The target is a 3-hydroxyacyl-ACP dehydratase from Mucilaginibacter, an enzyme of bacterial fatty acid synthesis. Its binding site lies mostly on β-strands, where hydrophobic side chains sit among asparagines, lysines and glutamates. The binder is a 114-residue nanobody, and each chain is numbered sequentially rather than by an antibody scheme. All structures and effects on binding described here are computed by a model, not measured.

Target sequence: MLKNSLFAITTIARQEMVIEAVVTINADDEIFEGHFPGHPVLPGACMLQIIKEVLQEALGEQLILKKASSIKFLMQVDPTIINSLKININYKKIDASVEIIAAIMAGESACLKLKAIFVKLT

Starting nanobody: QVQLVESGGGLVQVGGSLRLSCVVSGSNFMLANAGWYRQAPGKRREMVADIDFDDDITYAGSVKGRFTISRDNAKKTSYLQMNNVKPEDTGVYYCRLSNFSEYWGQGTQVTVSS

A model of the two together, with the target as the first chain:
């Protein structure tokens, strides 16, 4: 769980099937010592985990990634330059599955676009 | 409520140009596929151009090389640039927005005259 270690959710709102959140990245997190020395870059895996944790917070559910049908990494994030990201999620619930379309934004530029299916852990 | 409002339609001469706009409200525009469809009298509504969530673009064969779809996520607007128009391009043009749900505008008339 990366929330309150690598990142913090500063705002989160849900209206119908739309989630919008703002997160801040802790540029001093240990992960940036190894990724990469002198050139911190938010790992793509961390971006996916941020989306998962935002989704779990907004829905009040424990989730596991079942399938990612599309992942596009569009821009590297240096947390010393870009430390605030907007997380946009549209979702659809079908039984125990949660299908999403999501993007992580730095300003008006997309950093990551994702289509995925999560399942509830119960 | 999701609303789609087309503009830019009207009368255009053969070989001319026209730019259609579709302003979207009440939706997460950047996460959706955006498209343009048209319907001539007595014909079925047909796809003209589509730009998907991943920015992959598809055109109908009849407009490829003449029309260009684009979008501006900050303005929540999709555009259809129509160049070198032909009489066959006459019809009502509808913008479409889709992800888990599908939304349509009211349509804007494009009439190509000689």

In the starting nanobody, CDR1 places M30 against target M105 and L31 against target N88, I89, N90, I101, A102 and A103. In CDR2, F53 rests on target I101, K113 and K115, D54 lies against target K72, and D55 forms a salt bridge with target K113. F100 of CDR3 covers the target's N90 to K92 and E99 to I101. Each variant is built on and compared with the reference, the best design so far. Mutations always refer to the nanobody.

L31M leaves predicted binding about the same. Methionine keeps leucine's contacts with target N88 and I101 to A103 but gives up I89 and N90, while nanobody D52 gains a salt bridge to target K115. A flexible hydrophobic chain of similar size seems to be an even trade, and the reference stays.

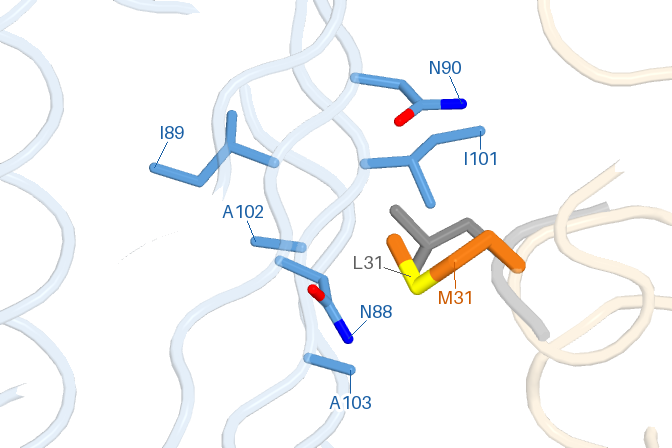
L31M beside target N88 to N90 and I101 to A103, with the old side chain in gray, the new one in orange and target residues in blue. Dashes in these pictures mark polar contacts in a single prediction; only those that persist from model to model count as bonds in the text.

L31F is predicted to diminish binding sharply. The model finds no reliable placement for the nanobody, so there are no new contacts to read. A rigid ring is plausibly too bulky for the space leucine fills.

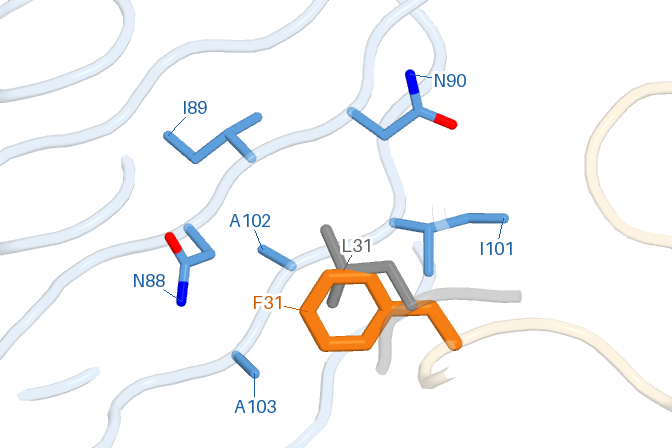
L31F with target N88 to N90 and I101 to A103.

With F53Y+S101F, predicted binding is weaker and the docking is uncertain. The first mutation adds a hydroxyl to the ring lying on target I101, K113 and K115; the second enlarges a residue that only grazed target M17. Either could be responsible.

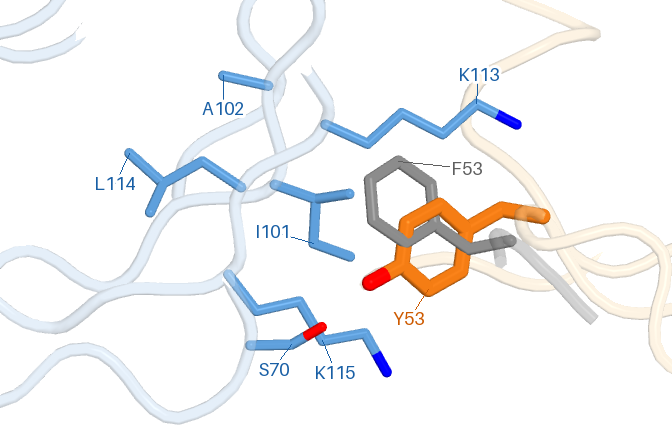
F53Y with target S70, I101, A102 and K113 to K115.

N28V+F53D makes little difference to predicted binding. V28, like the asparagine before it, hardly meets the target. D53 loses the ring's packing but keeps the backbone hydrogen bond to target K113 and adds a salt bridge to K115. Nanobody S27 and N99 gain hydrogen bonds to target E20 and N90, while D55 loses its salt bridge. These changes may roughly cancel, and the variant is not kept.

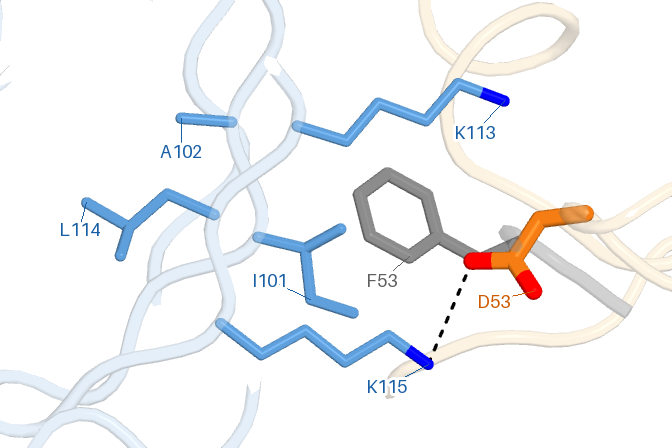
F53D with target I101, A102 and K113 to K115.

N28Y+N99L is predicted to diminish binding. Y28 only brushes target N90. L99 packs against target N90 and I101, which asparagine scarcely reached, but nanobody L31 loses its hold on target N88 to N90. The new contact may come at the expense of an existing one.

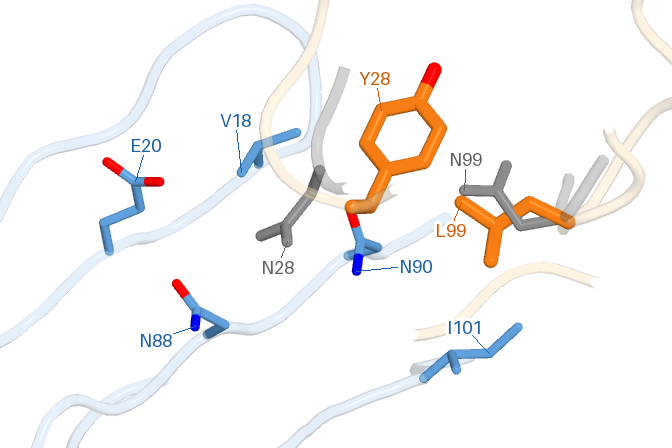
N28Y+N99L with target V18, E20, N88, N90 and I101.

D55Y makes predicted binding far weaker, with no dependable model of the complex. Aspartate paired with target K113, and tyrosine is both uncharged and much larger. Loss of the salt bridge may not be the whole cause, since N28V+F53D also loses it at no net cost.

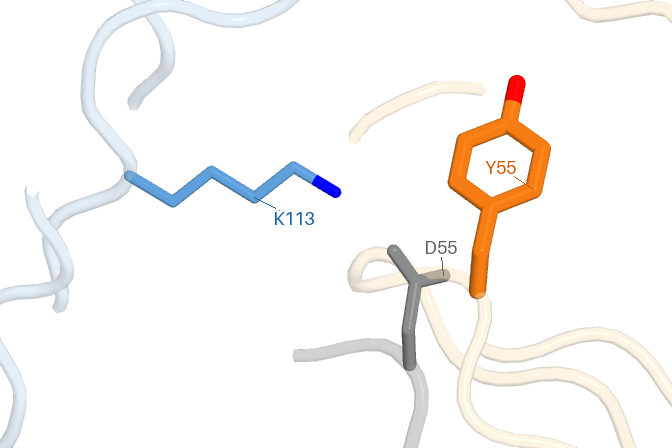
D55Y with target K113.

For L31G+F53I, predicted binding is again much weaker and the nanobody's position is unresolved. Glycine removes the side chain that bridged two target strands, and isoleucine replaces the flat ring beside the target's lysines. Both probably cost packing, but their effects cannot be separated.

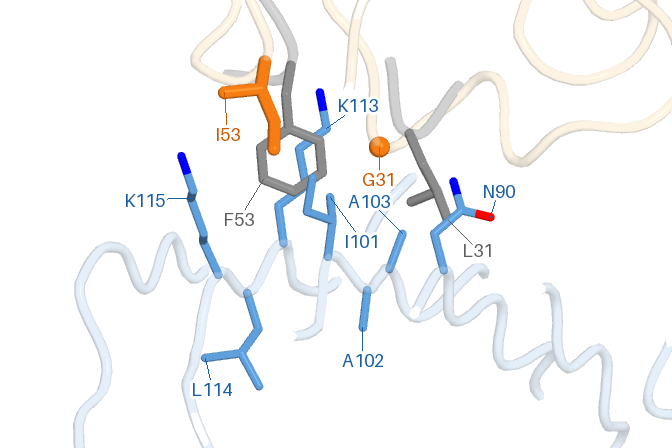
L31G+F53I with target N90, I101 to A103 and K113 to K115.

L31V+N99G is predicted to boost binding and becomes the reference. Valine retains target N88, N90, I101 and A102, releasing I89 and A103. G99 remains at the margin of target N90 and I101, and nanobody D54 gains a salt bridge to target K115. Smaller side chains may let the loops settle better, although this variant cannot show which mutation helps.

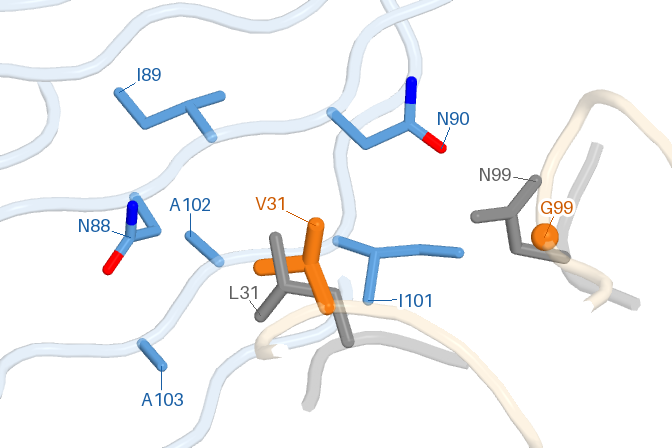
L31V+N99G with target N88 to N90 and I101 to A103.

Predicted binding is weaker with D54E+F100H. E54 keeps its contacts with target K72 and gains a hydrogen bond to S70, but loses the K115 salt bridge. H100 covers much of phenylalanine's footprint, yet no longer packs against target I100. The smaller, more polar ring may fit less well, though the lost salt bridge could also matter.

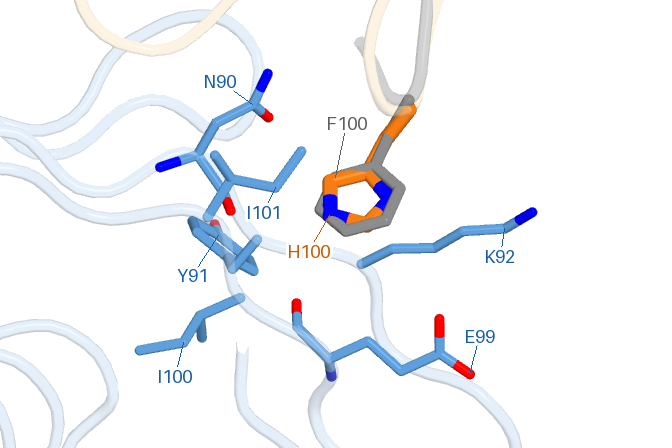
F100H with target N90 to K92 and E99 to I101.

M30F is predicted to boost binding greatly and is carried forward. In the reference, methionine packs only against target N88, whereas phenylalanine spans N88 and M105. Nanobody framework residue N73 also comes to rest on target M105 and hydrogen-bonds to the backbone of E108. Aromatic rings pair well with methionine, and this one probably helps seat the neighboring framework.

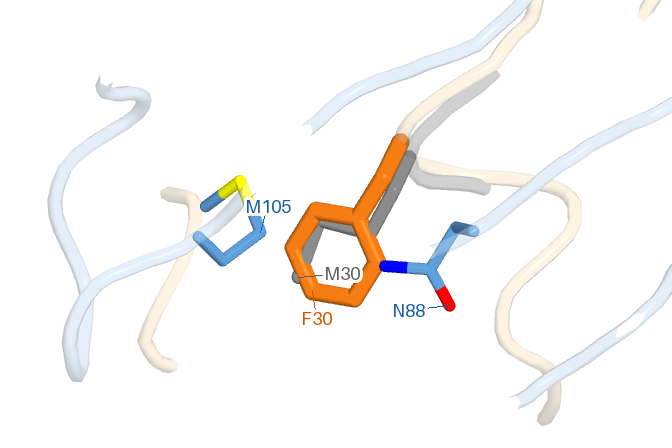
M30F with target N88 and M105.

V31L, which restores the original leucine, makes predicted binding far weaker. Leucine regains target I89 and A103, and nanobody N28 and F30 pick up contacts with target N90 and A103. However, nanobody F53 leaves target A102, and N73 loses both M105 and E108. The longer side chain appears to shift the nanobody out of its better seating. This single mutation shows that valine is favored here, at least alongside F30 and G99.

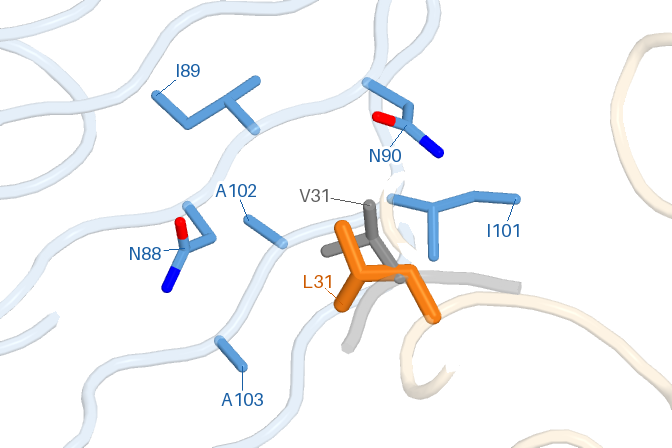
V31L with target N88 to N90 and I101 to A103.

F100N+Y103H is predicted to diminish binding severely. N100 hydrogen-bonds to target N90 and the Y91 backbone, but packs only against N90. H103 loses tyrosine's hydrogen bond to target E16, and nanobody D54 loses a salt bridge that it makes with target K72 in the reference. The new polar bonds probably cannot replace a broad aromatic contact, though both mutations may contribute.

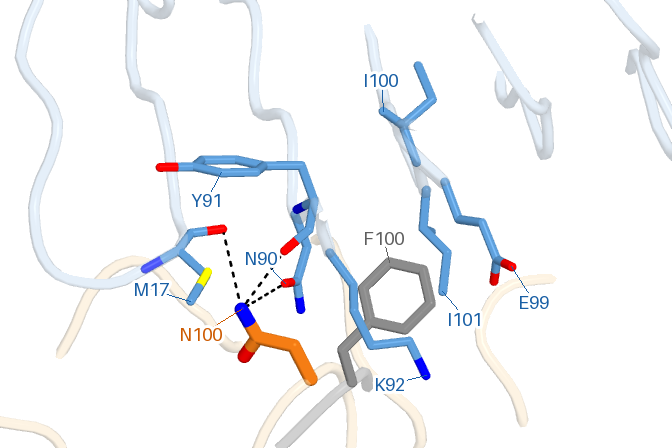
F100N with target M17, N90 to K92 and E99 to I101.

With S27A+V31I, predicted binding is much weaker. Alanine cannot make serine's hydrogen bond to target E20. Isoleucine reaches target I89 and A103 as leucine did, and nanobody F53 gains target L114, but N73 again loses M105 and E108. The repeated pattern suggests that even one extra carbon at position 31 is unwelcome, although S27A may share the blame.

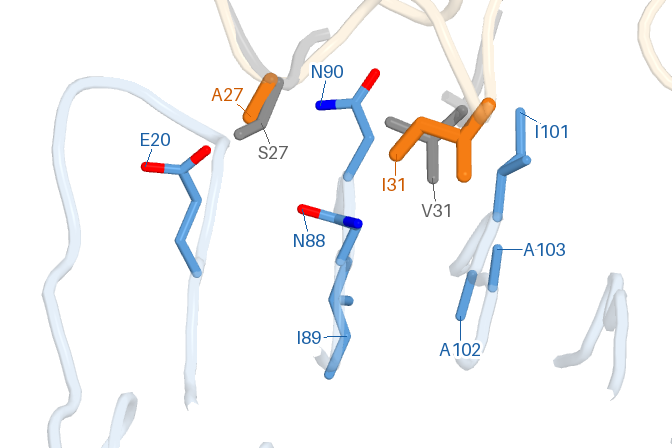
S27A+V31I with target E20, N88 to N90 and I101 to A103.

V31Q also makes predicted binding far weaker, and no convincing arrangement emerges. Glutamine is longer than valine and brings a polar amide toward target I101 and A102, where it may struggle to find room or hydrogen-bond partners.

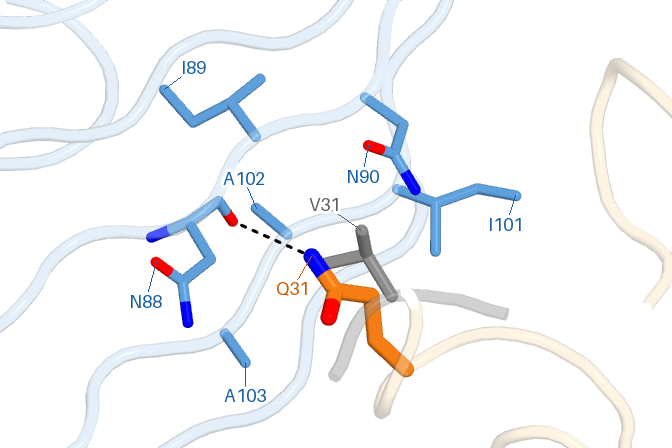
V31Q with target N88 to N90 and I101 to A103.

V31L+F100E is predicted to diminish binding drastically, leaving the docking undefined. Leucine is already costly alone, so glutamate's share is unknown. It would remove the aromatic surface and put a negative charge near target E99, although target K92 is also close.

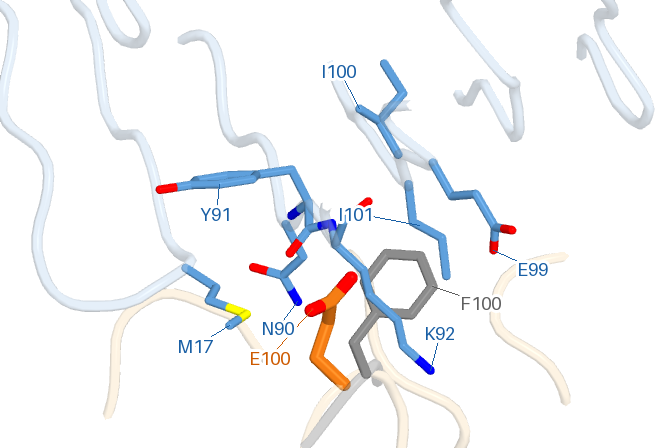
F100E with target M17, N90 to K92 and E99 to I101.

Predicted binding is stronger with D52T+D54E, which becomes the reference. Neither the old nor the new residue 52 makes a lasting target contact. E54 keeps its backbone hydrogen bond and packing with target K72, gives up the salt bridge to it, and now packs against K115 while retaining that salt bridge. Glutamate's longer chain may lie better along the lysine. D54E was also part of an unfavorable pair, however, so the gain belongs to this combination and the contacts explain it only partly.

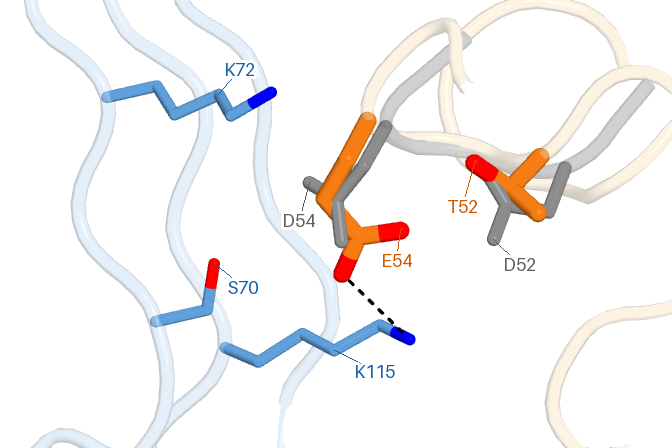
D52T+D54E with target S70, K72 and K115.

F30K+D56N makes predicted binding much weaker, with no trustworthy placement. Lysine puts a charge where the ring lay on target N88 and M105, while D56 had only skimmed target K72. Given the effect of M30F, loss of the ring is the likelier cause.

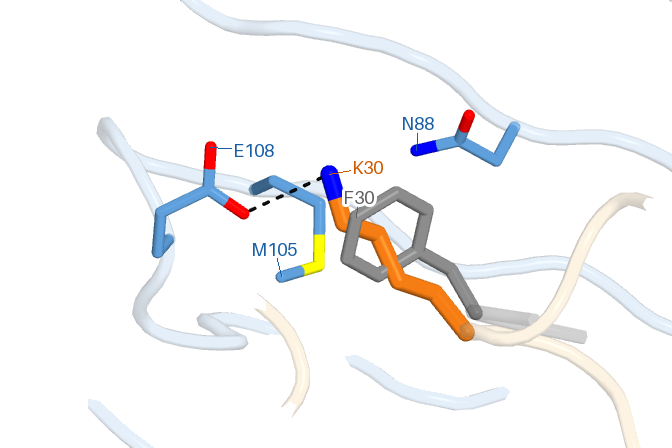
F30K with target N88, M105 and E108.

The best design overall carries M30F+L31V+D52T+D54E+N99G. Its interface is modelled with confidence, and its predicted binding is far stronger than that of the starting nanobody.

Final nanobody: QVQLVESGGGLVQVGGSLRLSCVVSGSNFFVANAGWYRQAPGKRREMVADITFEDDITYAGSVKGRFTISRDNAKKTSYLQMNNVKPEDTGVYYCRLSGFSEYWGQGTQVTVSS

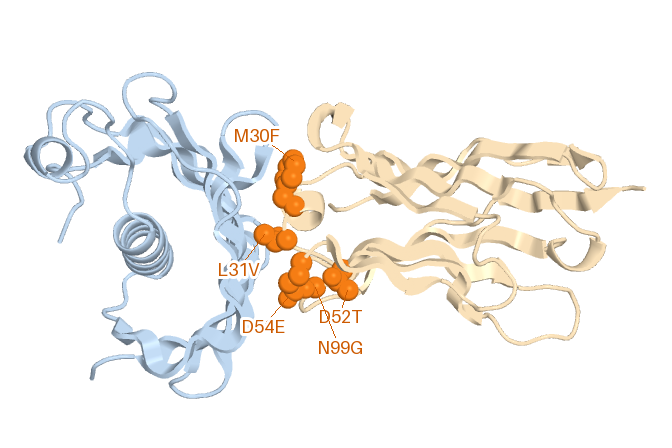
The final complex, with the target in pale blue, the nanobody in pale orange and side chains that differ from the start as orange spheres.

For this target, the predictions favor an aromatic ring at nanobody position 30, against target N88 and M105, beside a compact hydrophobic valine at 31, against target I101 and A102. That arrangement goes with framework N73 reaching target M105 and E108. They also favor keeping phenylalanine at 100 across target N90 to K92 and E99 to I101, although every replacement there came with another mutation.

The target's lysines appear best met by acidic residues at nanobody positions 54 and 55, paired with K115 and K113. Nanobody F53 packs alongside them, though aspartate is tolerated there in one combination. The favored design also keeps S27 bonded to target E20 and has T52 and G99, whose separate contributions are unknown. The predictions argue against side chains larger or more polar than valine at 31 and tyrosine at 55 and, less directly, against glycine at 31, lysine at 30 and polar residues at 100. Added contacts are not favored when they displace those already holding the interface together.